The target was a peptidase A2 domain-containing protein from the PVC group of bacteria. Its binding site centred on a short loop and the strands flanking it, and extended to a nearby helix and neighbouring strands.

Target sequence: MALIYHYKILPGKKGSKVKTPSIPVCFKGNSNLKMDVIALVDSGADCSVIPKGLAEVLNLDLTGPKQDSFGFGGKIECIESDVSITLRQNHEEHEFKIPILVSSDDSCPIILGRNKFFSKFKITFDGKHEKLILKKHTV

Starting antibody Fv: VH: QVQLQQSGGGLVQPGGSMKIFCAASGFTSKLLKMDWVRQSPEKGLEWVAEIQLGFFGSETYYAESVKGRFTITRDDSKSRMSLQMNSLRAEDTGIYYCSGYYKNLFYWGQGTTVTVSS VL: DIQLTQTPLSLPVSLGDQASISCRSSQSLLDSSGNTDLHWYLQKPGQSPKLLIYKVSNRASGVPDRFSGSGSGTDFTLKISSVEAEDLGVYFCSQTSGPITFGGGTKLEIK

Modelled complex:
Amino acid sequence: MALIYHYKILPGKKGSKVKTPSIPVCFKGNSNLKMDVIALVDSGADCSVIPKGLAEVLNLDLTGPKQDSFGFGGKIECIESDVSITLRQNHEEHEFKIPILVSSDDSCPIILGRNKFFSKFKITFDGKHEKLILKKHTV
Amino acid sequence: QVQLQQSGGGLVQPGGSMKIFCAASGFTSKLLKMDWVRQSPEKGLEWVAEIQLGFFGSETYYAESVKGRFTITRDDSKSRMSLQMNSLRAEDTGIYYCSGYYKNLFYWGQGTTVTVSS
Amino acid sequence: DIQLTQTPLSLPVSLGDQASISCRSSQSLLDSSGNTDLHWYLQKPGQSPKLLIYKVSNRASGVPDRFSGSGSGTDFTLKISSVEAEDLGVYFCSQTSGPITFGGGTKLEIK
């Protein structure tokens, strides 16, 4: 009963390649709108973050409260919303709703933060073997 | 005033090919997804194919009965969707509707008849 | 695929009657966000389907109050409180929780 992911090589700054604890995630919107993406699992982020363009193609609710968030480029205006996500590996599938911040910066990374995501799993970052292990809390 | 206007269709022999079109007008933003649905007396309303606007590019989905034979595409610069139908069979005969998803509502074109007969 | 079963297949009525049409899904349509993507259409002869009700109970723009939708999980109902001549035609339920599917239709016709 564990999801095991190897770190993903993603483009870094100035063409460098960076191995990150990123996982494949399906984001689900209204009426079976969906997007398979690679999202960074980030224990340093309070809330999950997605770019506005992604929220728009999923028809997510963008009428929520605005707030500021701080990213690598400084202050970023965000909108509070939520989204259903699916984590799937082998014969195991988990679908649940998480709160998100919708960033006005379409270049922002797709981030899975602590709020309502980390509480679903025991999360192990194994830096030596470059893998991420998610074990559902069953009891 | 939002509208989906269809064109193309007609008679084609089995094994032949045909392309049908759906043009969108009056929408203030891109349609999030568009579908082809066909109607026949034998099967009623039957979903055929879908193209979804994606953040990294469009996503396409097909009914098993048409997979490998039909290709859905969209050209957002022309606000137009098309369905290329190859290796047509008698059971592909029907009225083909396009449908578009916009602001939580489904809009439908007027339909176009595709007849596959010798 | 999610199968939708409509009953009855034909519904003869007199004008002014209440009409009730059932749609049953082969699996629950309730998603993890609490949404249910079950919709109702009316198709008049020679026309494309027209959306009446979306997400179980929401009337589309311009749809009269005499149309109402209800239900949850696998069982859904469309009601017409007082049938008018313009309501005659074939009614379809449809789901968009997965790949789109439709019910077989219910023909509403005069006795």

Heavy- and light-chain residues carry the prefixes H: and L:, and target residues carry none. Numbering is sequential along each chain and follows no antibody scheme. Every structure and binding effect described here was predicted by computation, not measured. Each candidate was made from, and compared with, the best design so far, called the reference.

Candidate 1 combined H:p.Leu32Asn with L:p.Ser33Trp. The leucine had rested against Leu33 and Asn59, and the serine had hydrogen-bonded to Ser84. Predicted binding was weaker. The asparagine bonded to the backbone of Glu56 and Val57, while the tryptophan lay against Gly29, Leu60 and Val83. These gains may not have repaid the lost contacts with Asn59 and Ser84.

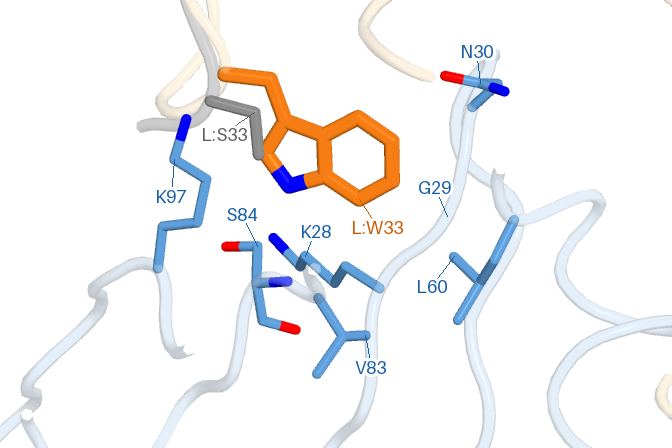
L:p.Ser33Trp near Gly29, Leu60, Val83 and Ser84, with the old side chain gray, the new one orange and target residues blue. In every panel, a dashed line is a polar contact in that particular model; the text counts only contacts that most of the models share.

Candidate 2 carried H:p.Leu32Arg alone, replacing the same leucine beside Leu33 and Asn59. The predicted effect was strongly negative. No reliable pose emerged, perhaps because a long, charged side chain fitted poorly against the nonpolar Leu33.

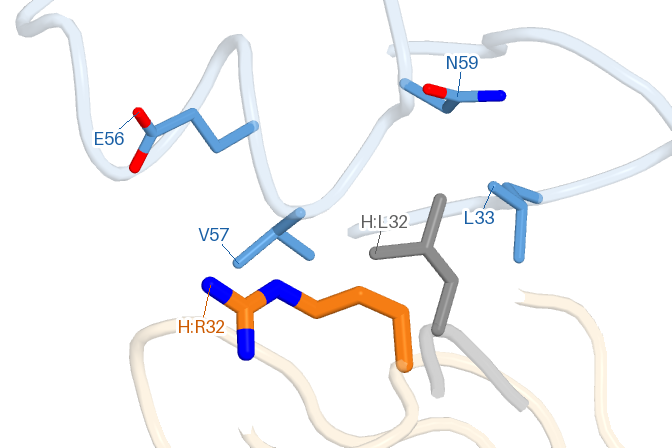
H:p.Leu32Arg with Leu33, Glu56, Val57 and Asn59.

In candidate 3, H:p.Leu53Trp changed a residue touching Val57, and L:p.Ser33Tyr changed the partner of Ser84. Predicted binding was much weaker. The tryptophan still met Val57, and the tyrosine bonded to the backbone of Lys28 and Ser84. However, L:Asp37 and L:Thr96 each lost a contact with Ser31, and L:Ser32 lost its bond to Glu95. The larger rings may have shifted the antibody on the central loop.

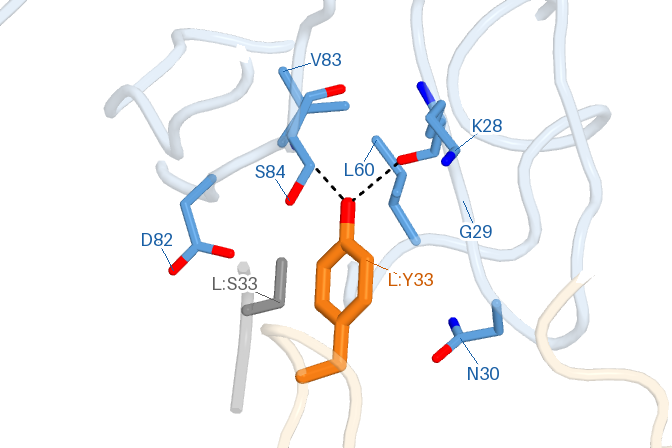
L:p.Ser33Tyr among Lys28, Gly29, Leu60 and Ser84.

Candidate 4 introduced H:p.Phe56Ile where the ring had covered Met35 and Val37. The predicted effect was large and negative, and the complex could not be modelled with confidence. Since isoleucine is also hydrophobic, this patch probably needed the reach or flat face of the ring.

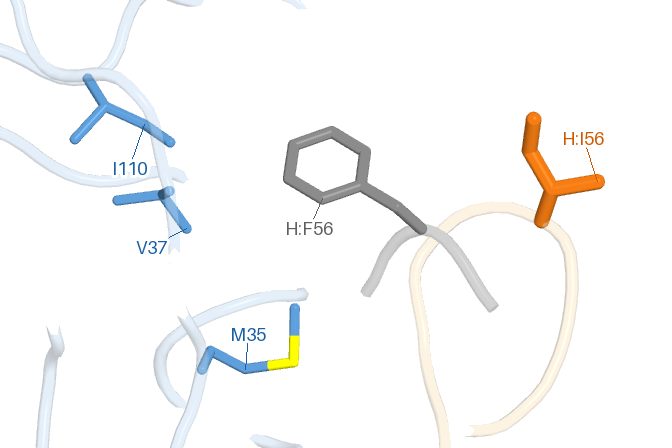
H:p.Phe56Ile laid onto the reference pose, beside Met35, Val37 and Ile110.

Candidate 5 paired H:p.Gln52Val with H:p.Gly54Leu. The glutamine had touched Leu33 and bonded to the Lys34 backbone, while the glycine had grazed Met35 and Val57. Predicted binding was far weaker, with no dependable pose. Valine cannot make a side-chain hydrogen bond, and leucine may have crowded the loop, so either could have been responsible.

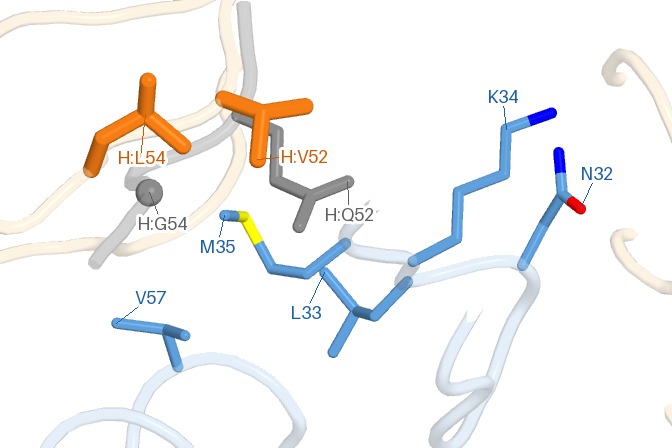
H:p.Gln52Val and H:p.Gly54Leu laid onto the reference pose, near Leu33, Lys34, Met35 and Val57.

Candidate 6, still built on the starting design, carried H:p.Gly57Lys and L:p.Ile100Met. Neither original residue had touched the target consistently. The predicted effect was positive, and this became the reference. The lysine only brushed Met35, and the methionine made no steady contact. Elsewhere, H:Gln52 bonded to the Asn32 backbone, H:Phe56 reached Ile110, and L:Asn35 bonded to Asn30. The benefit was probably indirect, through loop positioning, and could not be assigned to either mutation.

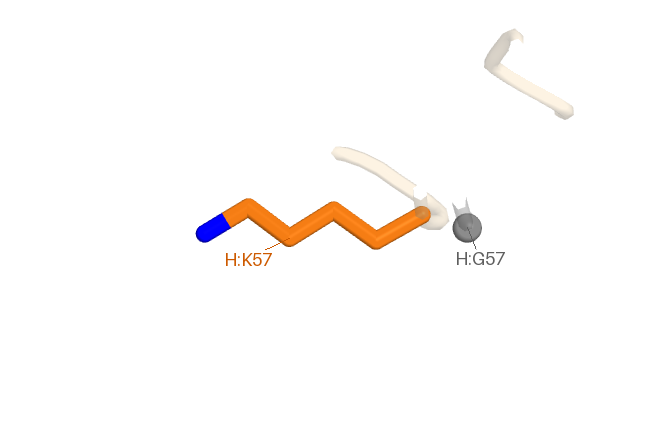
H:p.Gly57Lys, with no target residue close enough to be drawn.

In candidate 7, H:p.Phe55Tyr added a hydroxyl to a ring lying against Pro51, Gly53 and Leu54. Predicted binding was stronger, and the mutation was carried forward. Tyrosine kept those contacts, added Met35 and hydrogen-bonded to the Asp106 backbone. It probably helped by finding a polar partner without sacrificing the ring's fit.

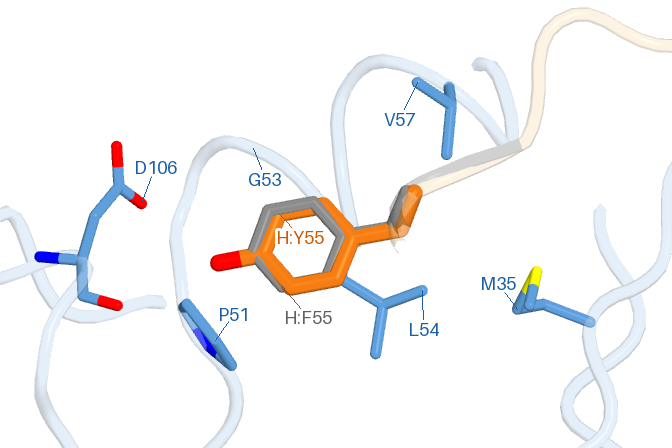
H:p.Phe55Tyr with Met35, Pro51, Gly53, Leu54 and Asp106.

Candidate 8 replaced that tyrosine through H:p.Tyr55Thr and added H:p.Tyr101Phe. H:Tyr101 had contacted Ser31, Leu33 and Asn59, hydrogen-bonding to the last. The predicted effect was strongly negative. Threonine touched only Val57, phenylalanine lost Asn59, and H:Phe56 came away from Val37 and Ile110. Lost aromatic packing and lost hydrogen bonds could both have contributed.

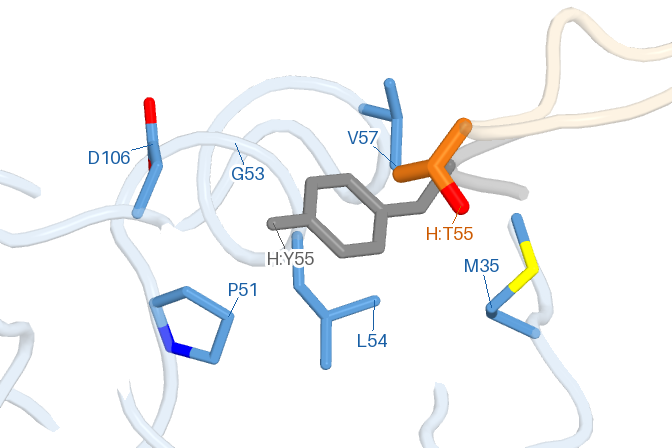
H:p.Tyr55Thr with Pro51, Leu54, Val57 and Asp106.

Candidate 9 combined L:p.Asn35Thr, at a residue in marginal contact with Asn30, and L:p.Asp37Glu, at one bonded to the Ser31 backbone. Predicted binding was about the same, so the reference stood. Both replacements preserved those contacts, which may explain the tolerance, although the bonds from L:Ser33 to Ser84 and from L:Lys55 to Asn30 disappeared.

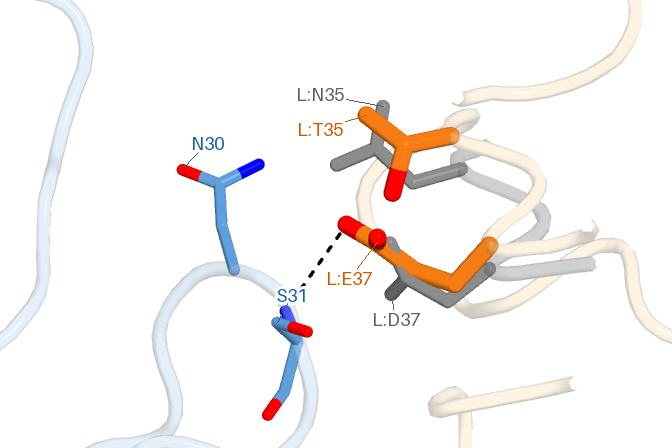
L:p.Asp37Glu and L:p.Asn35Thr beside Asn30 and Ser31.

Candidate 10 carried H:p.Leu32Gln and L:p.Ser32Val. The leucine had met Leu33 and Asn59, while the serine had bonded to Ser84 and Glu95 and touched Phe96. The predicted effect was roughly neutral, and neither mutation was kept. Glutamine gave up Leu33 but bonded to Asn59 and the Glu56 backbone. Valine exchanged hydrogen bonds for packing against Glu95 and Phe96. The gains and losses apparently balanced.

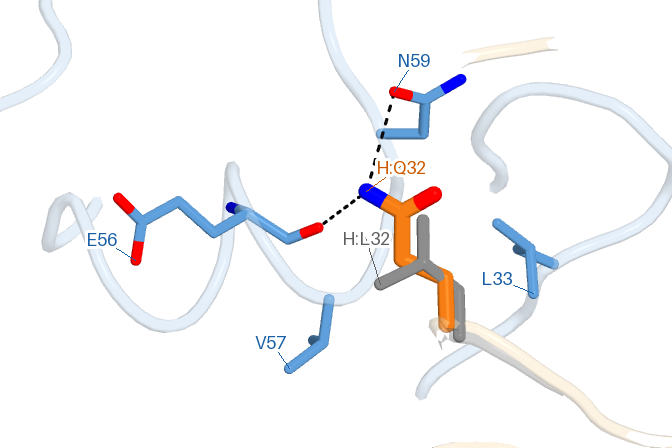
H:p.Leu32Gln with Leu33, Glu56, Val57 and Asn59.

In candidate 11, H:p.Lys103Ser shortened a side chain that had only skimmed Asn59. Predicted binding was essentially unchanged, and the reference was retained. Serine made no steady contact, suggesting that the lysine had contributed little.

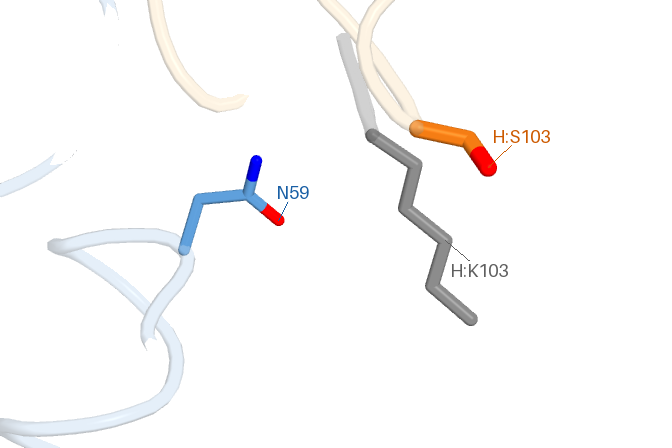
H:p.Lys103Ser near Asn59.

Candidate 12 joined H:p.Gly54Ile to L:p.Ser97His. The glycine had lain at the edge of Met35 and Val57, and the serine's backbone had bonded to Lys28. Much weaker binding was predicted, and no convincing pose was found. A branched side chain may have been too bulky at H:54, although the histidine could also have interfered.

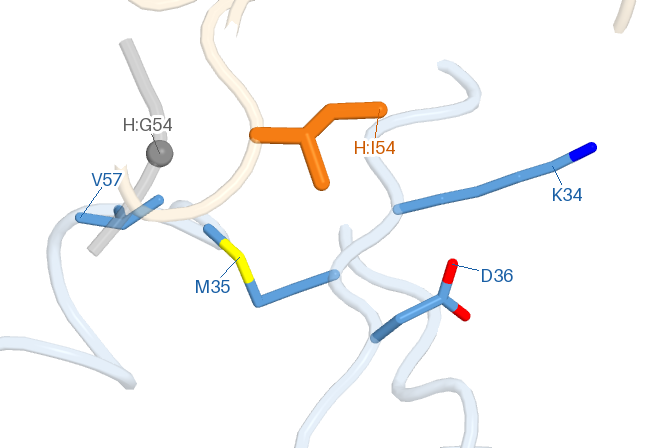
H:p.Gly54Ile with Lys34, Met35, Asp36 and Val57.

Candidate 13 combined H:p.Tyr55Phe with L:p.Ser32Leu, removing the hydroxyls of the tyrosine bonded to Asp106 and the serine bonded to Ser84 and Glu95. The predicted effect was about neutral, leaving the reference in place. Phenylalanine lost Asp106 and Met35, while leucine lay against Glu95 and Phe96 and bonded through its backbone to Lys97. Because tyrosine had outperformed phenylalanine in candidate 7, the leucine probably compensated.

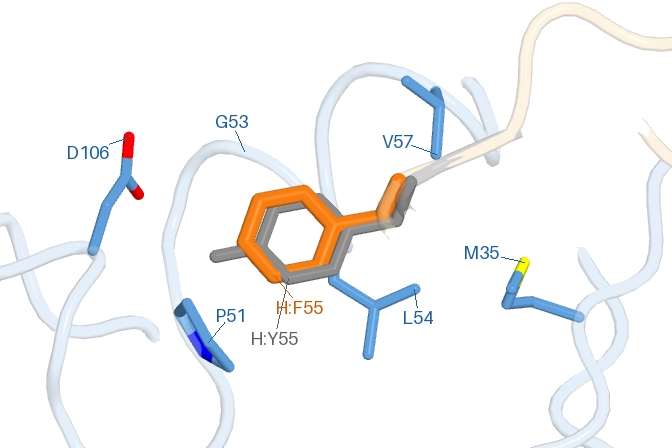
H:p.Tyr55Phe with Met35, Pro51, Leu54 and Asp106.

Candidate 14 replaced two glycines: H:p.Gly54Arg at the faint contact with Met35 and Val57, and L:p.Gly98Leu at a faint contact with Asn32. Predicted binding was far weaker, and the antibody could not be placed reliably. Glycine permits tight turns and close approach, and either loop may have depended on this.

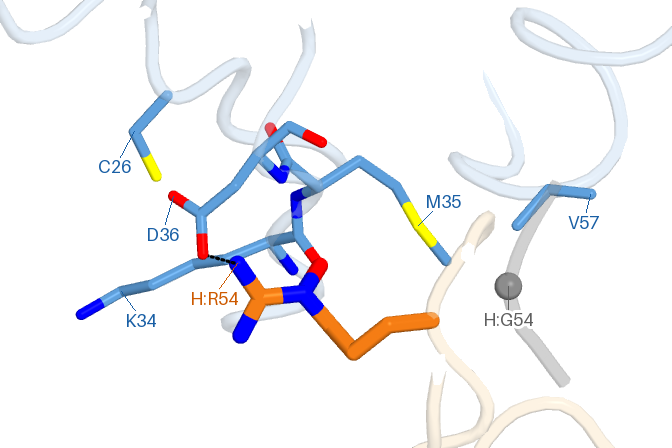
H:p.Gly54Arg with Cys26, Lys34, Met35, Asp36 and Val57.

Candidate 15 paired L:p.Ser32Val, at the serine bonded to Ser84 and Glu95, with L:p.His39Gln, at a histidine that had scarcely reached Ser31. The predicted effect was positive, and both mutations entered the reference. Valine rested on Glu95 and Phe96, glutamine made no steady contact, and H:Lys33 gained a further hydrogen bond to Ser31. The glutamine may have adjusted the surroundings of Ser31, but neither mutation was tested alone.

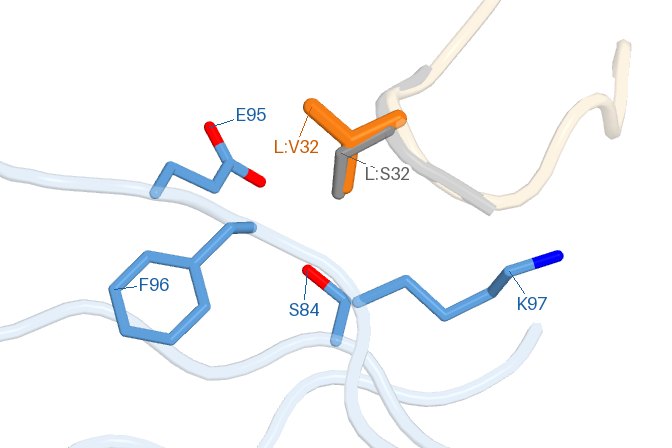
L:p.Ser32Val with Ser84, Glu95, Phe96 and Lys97.

Candidate 16 carried H:p.Lys57Gly and H:p.Tyr101Asp. The lysine had grazed Met35, while the tyrosine had covered Ser31 and Leu33 and bonded to Asn59. Predicted binding was much weaker, and the pair was discarded. Aspartate bonded to Ser31 but reached neither Leu33 nor Asn59, and glycine had no steady contact. H:Lys33 and H:Gln52 lost their added bonds, and H:Leu53 left Val57. Removing the ring probably hurt, and the return to glycine may have undone the gain of candidate 6.

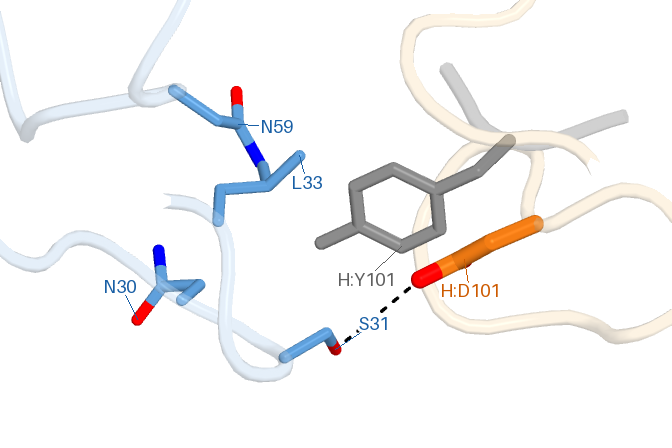
H:p.Tyr101Asp with Asn30, Ser31, Leu33 and Asn59.

The best design was therefore candidate 15, whose predicted binding was far stronger than that of the starting antibody. It carried H:p.Phe55Tyr, H:p.Gly57Lys, L:p.Ser32Val, L:p.His39Gln and L:p.Ile100Met.

Final sequence: VH: QVQLQQSGGGLVQPGGSMKIFCAASGFTSKLLKMDWVRQSPEKGLEWVAEIQLGYFKSETYYAESVKGRFTITRDDSKSRMSLQMNSLRAEDTGIYYCSGYYKNLFYWGQGTTVTVSS VL: DIQLTQTPLSLPVSLGDQASISCRSSQSLLDVSGNTDLQWYLQKPGQSPKLLIYKVSNRASGVPDRFSGSGSGTDFTLKISSVEAEDLGVYFCSQTSGPMTFGGGTKLEIK

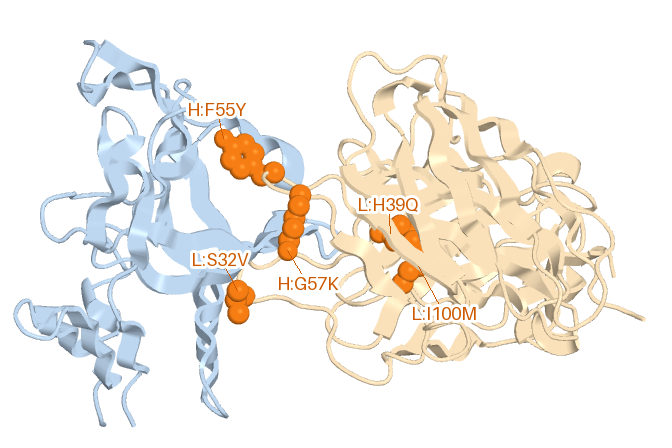
The final complex, with the target pale blue, the binder pale orange and side chains that differ from the start as orange spheres.

For this target, the predictions favoured aromatic packing beside a hydrogen-bonded grip on the central loop. Tyrosine at H:55 covered the region from Pro51 to Leu54 and reached the Asp106 backbone, while phenylalanine at H:56 covered Met35, Val37 and Ile110. Polar residues, notably H:Lys33, H:Gln52, L:Asp37 and L:Thr96, held the stretch from Ser31 to Lys34, and H:Tyr101 bridged it to Asn59. Leucine suited H:32, and L:32 accepted valine or leucine against Glu95 and Phe96.

The predictions most directly disfavoured arginine at H:32 and isoleucine at H:56. With less certainty, because the mutations came in pairs, they also argued against replacing H:Gly54, placing large rings at L:33 or H:53, and putting small residues at H:55 or H:101.